Changing an antibody against a bacterial CSD domain-containing protein

Target, CSD domain-containing protein: MVYGNVKWFDSRKGFGFIEKEDGSGDVFAHFQDIVGEGYRTLQEGDRVKFEITQSPKGEKATKIERV

Starting antibody Fv, numbered sequentially along each chain: VH: QVQLPESGPRLVKPSETLSLTCSVSGEISEALIIEWTWIRQHPGKGLEWIGNIFDDGRIDYSPSLKTRLTISIDTSKNQFYLRLNSATAADTAVYYCARTEYEPLKSPQAIIDKQVWGQGTTVTVSS VL: DIVMTQSPLSLPVTPGEPASISCRSSQSLLLNGRNTELDWYLQKPGQSPQLLIYLLSNRFSGVPDRFSGSGSGTYFTLKISRVEAEDVGVYYCMQQFQAPLTFGQGTKVEIK

All structures and outcomes here are computed predictions, with no affinity measurements behind them.

Q: In round 1, what does heavy F54V with light L101F do to the starting baseline?

A: Predicted affinity is lower. Heavy F54 lies against target R12 and K13, whereas valine reaches only K13. Light F101 still touches R12, but heavy N52 and R58 lose hydrogen bonds to it, so a looser hold on this arginine may be responsible.

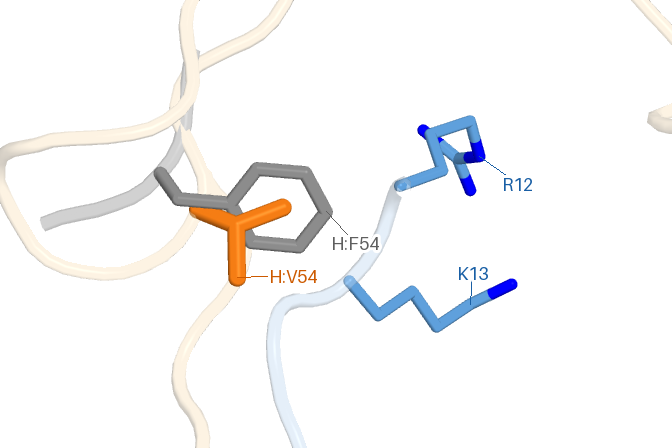
Heavy F54V by target R12 and K13, with the old side chain gray, the new orange and target residues blue. These views use one predicted model apiece and draw its polar contacts as dashes; the description keeps to bonds found in a majority of the models.

Q: Round 2 tries heavy E35W/F54D/P108V. What happens?

A: Predicted affinity falls. Heavy W35 touches target K13 but forfeits the salt bridge to R12, D54 leaves both residues, and V108 loses a backbone hydrogen bond to target W8. A new bridge from heavy D60 to R12 apparently cannot compensate.

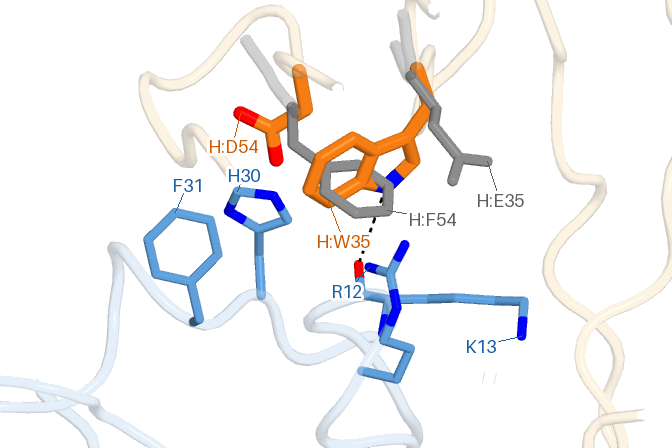
Heavy E35W/F54D with target R12, K13, H30 and F31.

Q: How does heavy N52R/L105K with light L101I fare in round 3?

A: Predicted affinity is much lower, and the pose shifts. Heavy R52 replaces a hydrogen bond to target R12 with a potentially repelling charge, and light I101 loses R12. Heavy K105, in CDR-H3, gives up leucine's contacts with target F28 and K57.

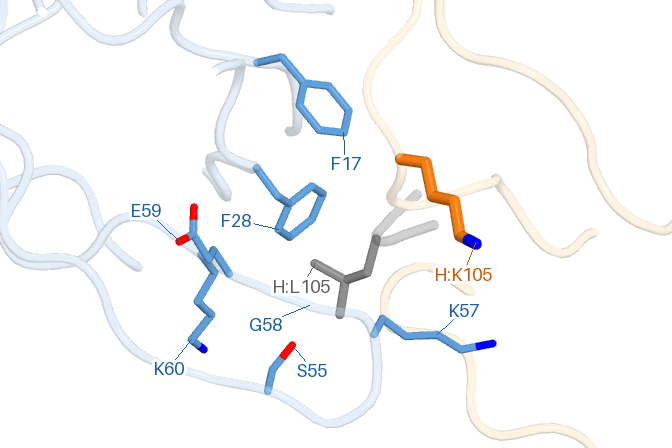
Heavy L105K with target residues including F17, F28 and K57.

Q: What follows from heavy P104A with light L31Y in round 4?

A: The pair lowers predicted affinity. Heavy A104 keeps target F15 but trades F28 for F17, perhaps covering these aromatic rings less well than proline. Light Y31 exchanges contact with target D10 for hydrogen bonds to S11.

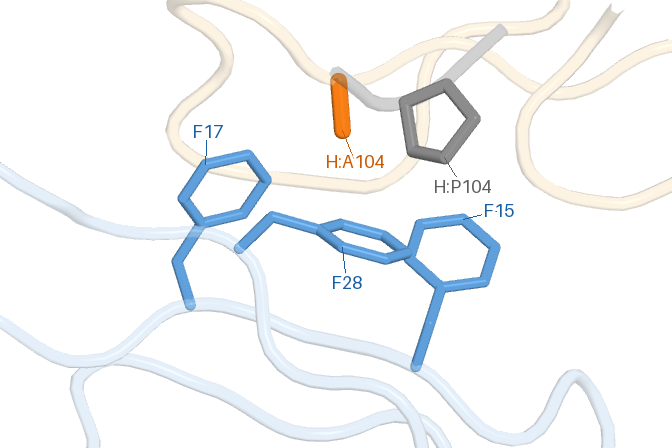
Heavy P104A with target F15, F17 and F28.

Q: Round 5 pairs heavy L105V with light L31M. With what result?

A: Predicted affinity holds steady, and the starting baseline stays. Heavy V105 leaves target F28 and K57, while light M31 touches both D10 and S11. Heavy K106 gains target F17 and D26, possibly offsetting the losses.

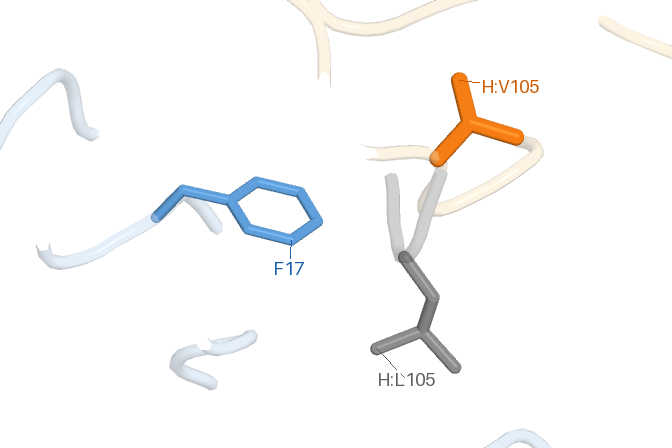
Heavy L105V near target F17, with the old binder laid onto the new pose.

Q: What does heavy K106S with light N35F do in round 6?

A: Predicted affinity is higher, and both changes enter the baseline. Heavy K106 has no lasting contact, but serine hydrogen-bonds to target K7 and D26, bonds through its backbone to W8, and touches F17. Light F35 rests on W8, which asparagine only grazes. A small polar side chain and an aromatic partner both plausibly suit this target strand, though their contributions cannot be separated.

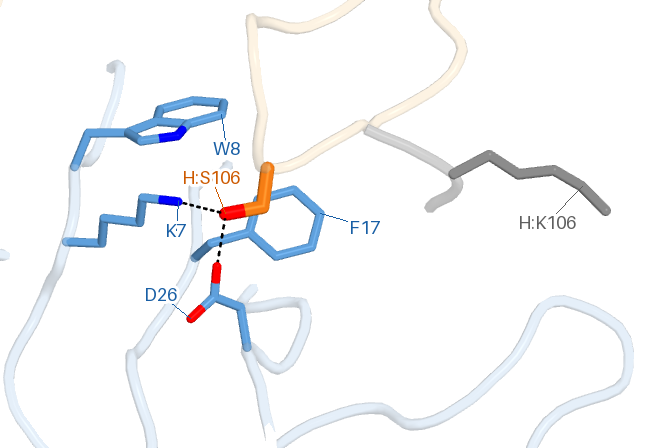
Heavy K106S with target K7, W8, F17 and D26, the old binder laid onto the new pose.

Q: Round 7 brings heavy I33S/L105Y with light R34H. What happens?

A: Against the updated baseline, predicted affinity drops. Heavy S33 still meets target F15, with less hydrophobic surface, and Y105 reaches F28 and K57. Light H34 keeps target K7 and W8 but loses arginine's salt bridge to E44. Either the smaller serine or the lost bridge could matter.

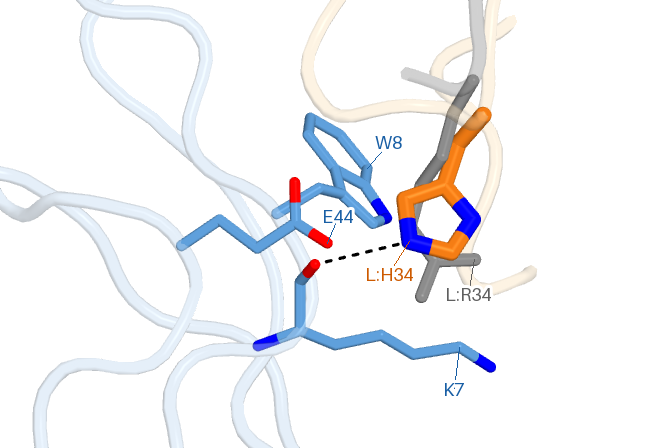
Light R34H with target K7, W8 and E44.

Q: How does heavy R58I with light N32L compare in round 8?

A: Its predicted affinity is lower. Heavy I58, in CDR-H2, touches target F31 and Y39 but cannot make arginine's hydrogen bonds to the R12 and K13 backbone. Light L32 keeps target W8 but loses E44 and the bond to F9's backbone. These sites may prefer polar side chains.

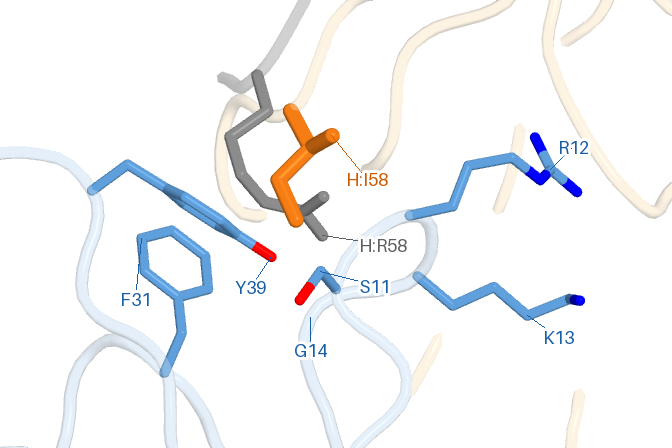
Heavy R58I with target residues including R12, K13, F31 and Y39.

Q: What comes of heavy D56E with light N32S/Q96D in round 9?

A: Predicted affinity rises, and the baseline takes all three changes. Light D96, in CDR-L3, turns hydrogen bonds with target R12 and K13 into salt bridges, a natural fit for this positive loop. The longer heavy E56 keeps target H30 and F31 and adds Q32. Light S32 retains W8 and E44 without the F9 bond. The bridges are a plausible cause, but no change is tested alone.

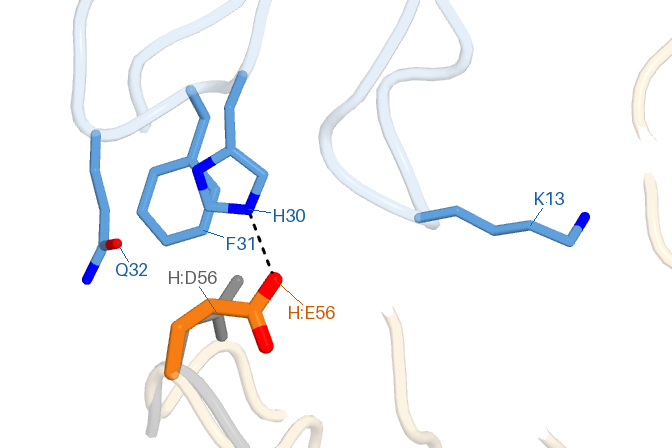
Heavy D56E with target K13, H30, F31 and Q32.

Q: Round 10 tests heavy A31S/P108E. What is the effect?

A: Predicted affinity barely moves, so the round 9 baseline stays. Heavy position 31 remains out of contact. Heavy E108 forms a salt bridge with target K7 but sits near the negative D26, and heavy S106 loses its bonds to K7 and W8. These effects may cancel.

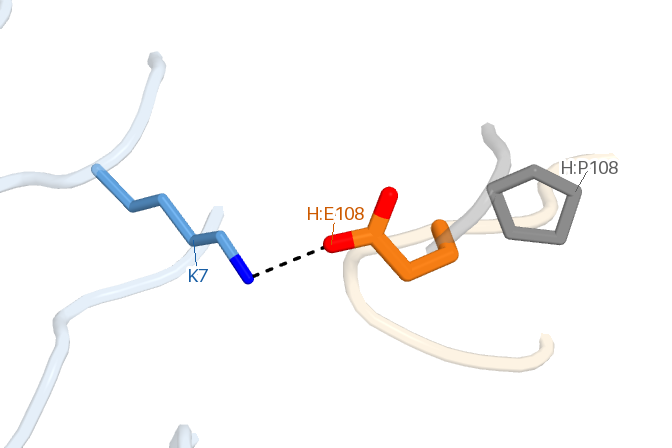
Heavy P108E with target K7.

Q: What about heavy N52K/P104L with light R34N in round 11?

A: Predicted affinity declines. Heavy K52 replaces a hydrogen bond to target R12 with a like charge, and heavy E35 loses its bridge there. Heavy L104 leaves target F15 and F17 while keeping F28, and light N34 loses K7 and W8. Any of these could contribute.

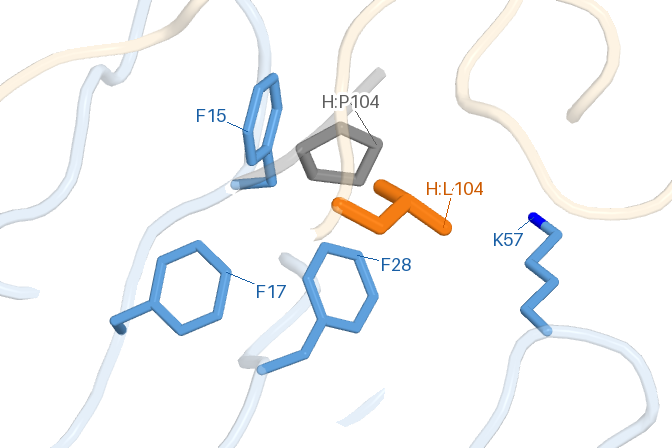
Heavy P104L with target F15, F17, F28 and K57.

Q: Where does heavy I59T/P108E/Q115D lead in round 12?

A: To about the same predicted affinity, leaving the baseline in place. Heavy positions 59 and 115 make no stable contact before or after. Heavy E108 again bridges to target K7 near D26, whose charge may blunt the benefit.

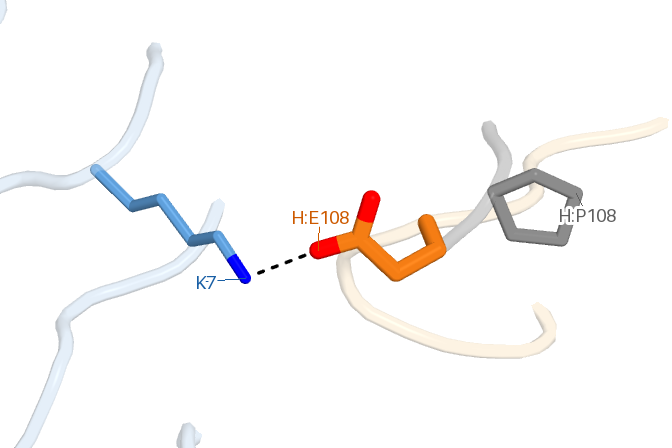
Heavy P108E beside target K7.

Q: Round 13 makes light E37M/D96E. What happens?

A: Predicted affinity is essentially unchanged, and neither change is kept. Light E96 preserves the bridges to target R12 and K13. Light M37 loses a bridge to K13 but also removes a negative charge near target D10, perhaps an even trade.

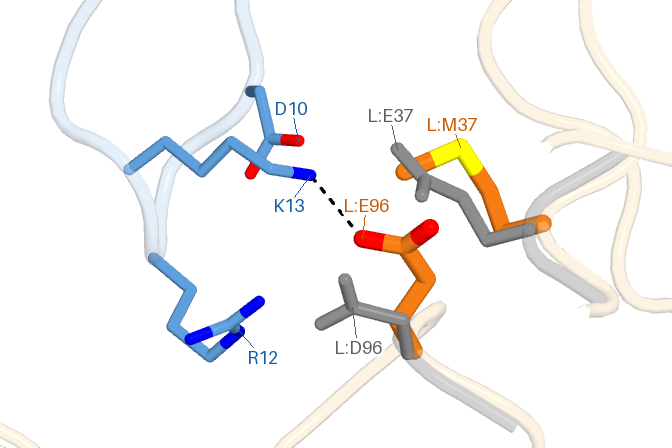
Light E37M/D96E with target D10, R12 and K13.

Q: How does heavy A31S/E103N do in round 14?

A: It comes out lower in predicted affinity. Neither original residue holds the target, and heavy N103 only brushes target K57. Heavy S106 loses its bonds to target K7 and W8, but so it does in round 10 without penalty, so the contacts leave this result unexplained.

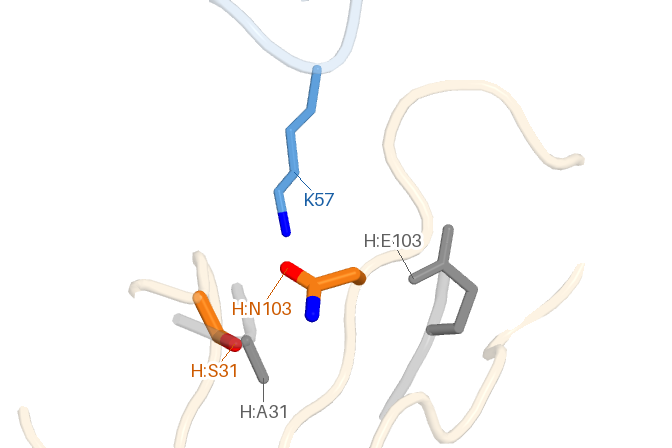
Heavy A31S/E103N with target K57.

Q: What does heavy E35F/D60W/S107V produce in round 15?

A: A large fall in predicted affinity. Heavy F35 loses the salt bridge to target R12, and heavy N52's bond goes too, although W60 lies against R12 and bonds to its backbone. Heavy V107 only grazes target F17. Stripping acidic residues from around R12 is a likely cost.

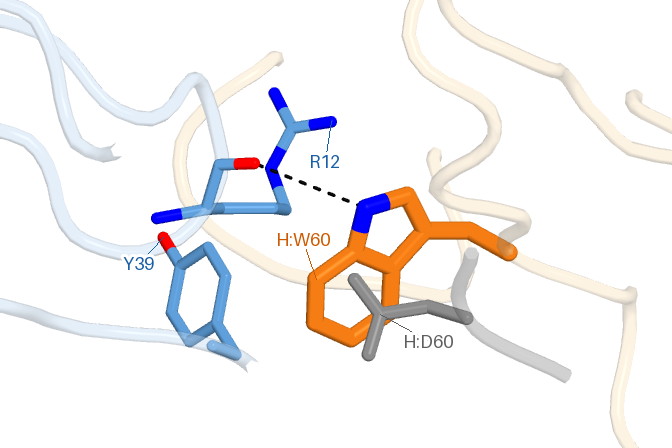
Heavy D60W with target R12 and Y39.

Q: Round 16 combines heavy A31S/L105V with light E37Q. What is the outcome?

A: Predicted affinity stays level, and the baseline stands. Heavy S31 and V105 remain marginal to the interface. Light Q37 gives up the bridge to target K13 but replaces a like-charge encounter with D10 by a hydrogen bond, which may balance out.

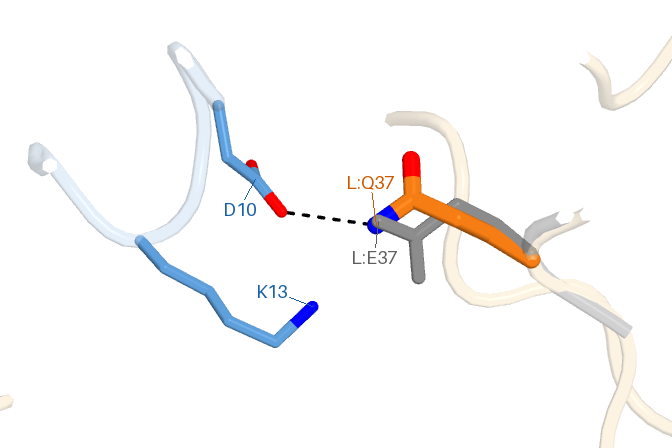
Light E37Q with target D10 and K13.

Q: What does heavy P108S with light S32D do in round 17?

A: There is little difference in predicted affinity, so the baseline remains. Heavy position 108 has no firm contact either way. Light D32 restores the bond to target F9's backbone, possibly offset by its negative charge near E44. Heavy S107 takes up contacts with target K7 and W8 as S106 loses them.

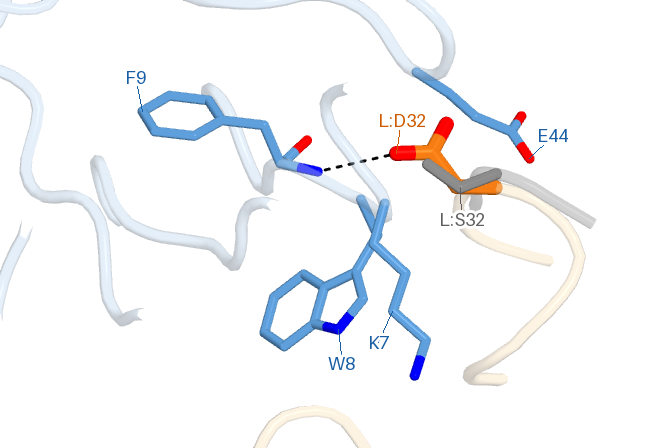
Light S32D with target K7, W8, F9 and E44.

Q: Round 18 tries heavy L105T/S106K with light L31Y. What happens?

A: Predicted affinity is lower. Heavy K106 touches target D26 but loses serine's hydrogen bonds to K7, W8 and D26, while T105 stays peripheral. Light Y31 gains bonds to the target backbone at F9 and S11. The result fits a preference for serine at heavy 106, though light L31Y also accompanies the drop in round 4.

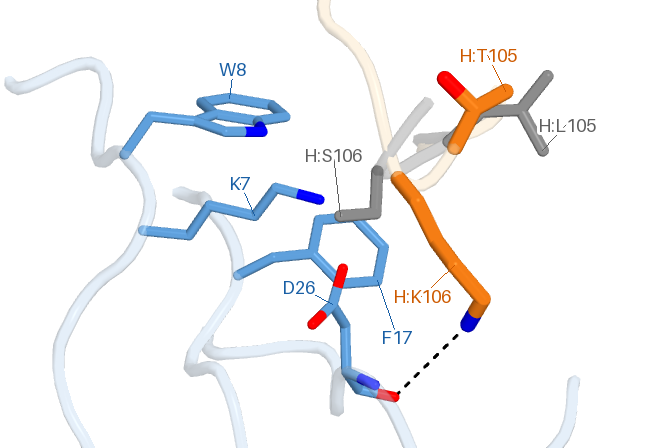
Heavy L105T/S106K with target K7, W8, F17 and D26.

The best design is the round 9 baseline, carrying heavy D56E/K106S and light N32S/N35F/Q96D. Its predicted affinity is much higher than the start's, with moderate confidence in the modelled interface.

Final sequence: VH: QVQLPESGPRLVKPSETLSLTCSVSGEISEALIIEWTWIRQHPGKGLEWIGNIFDEGRIDYSPSLKTRLTISIDTSKNQFYLRLNSATAADTAVYYCARTEYEPLSSPQAIIDKQVWGQGTTVTVSS VL: DIVMTQSPLSLPVTPGEPASISCRSSQSLLLSGRFTELDWYLQKPGQSPQLLIYLLSNRFSGVPDRFSGSGSGTYFTLKISRVEAEDVGVYYCMQDFQAPLTFGQGTKVEIK

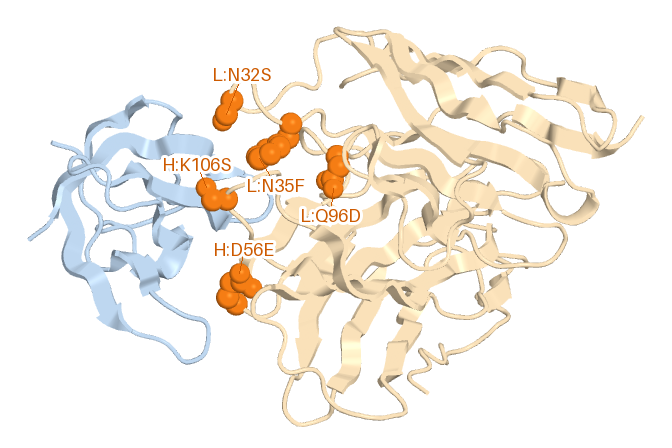
The final complex, with the target pale blue, the binder pale orange and side chains differing from the start as orange spheres.

The predictions favor acidic and polar partners for target R12 and K13: heavy E35, heavy N52, and aspartate or glutamate at light 96, with heavy F54 alongside. They favor covering target F15, F17 and F28 with heavy P104, helped at F15 by heavy I33 and Y102. Around target K7 and W8, they favor small, polar heavy S106, aromatic light F35, light R34 and a polar residue at light 32. Heavy E56 and R58 supply reach and hydrogen bonds around target H30, F31 and the nearby backbone.

Since changes come in groups, the warnings are inferences: avoid positive charges at heavy 52, aromatics at heavy 35, and replacing heavy F54, R58 or P104. Extra charges beside mixed target pairs, such as K7 and D26, bring no clear predicted gain.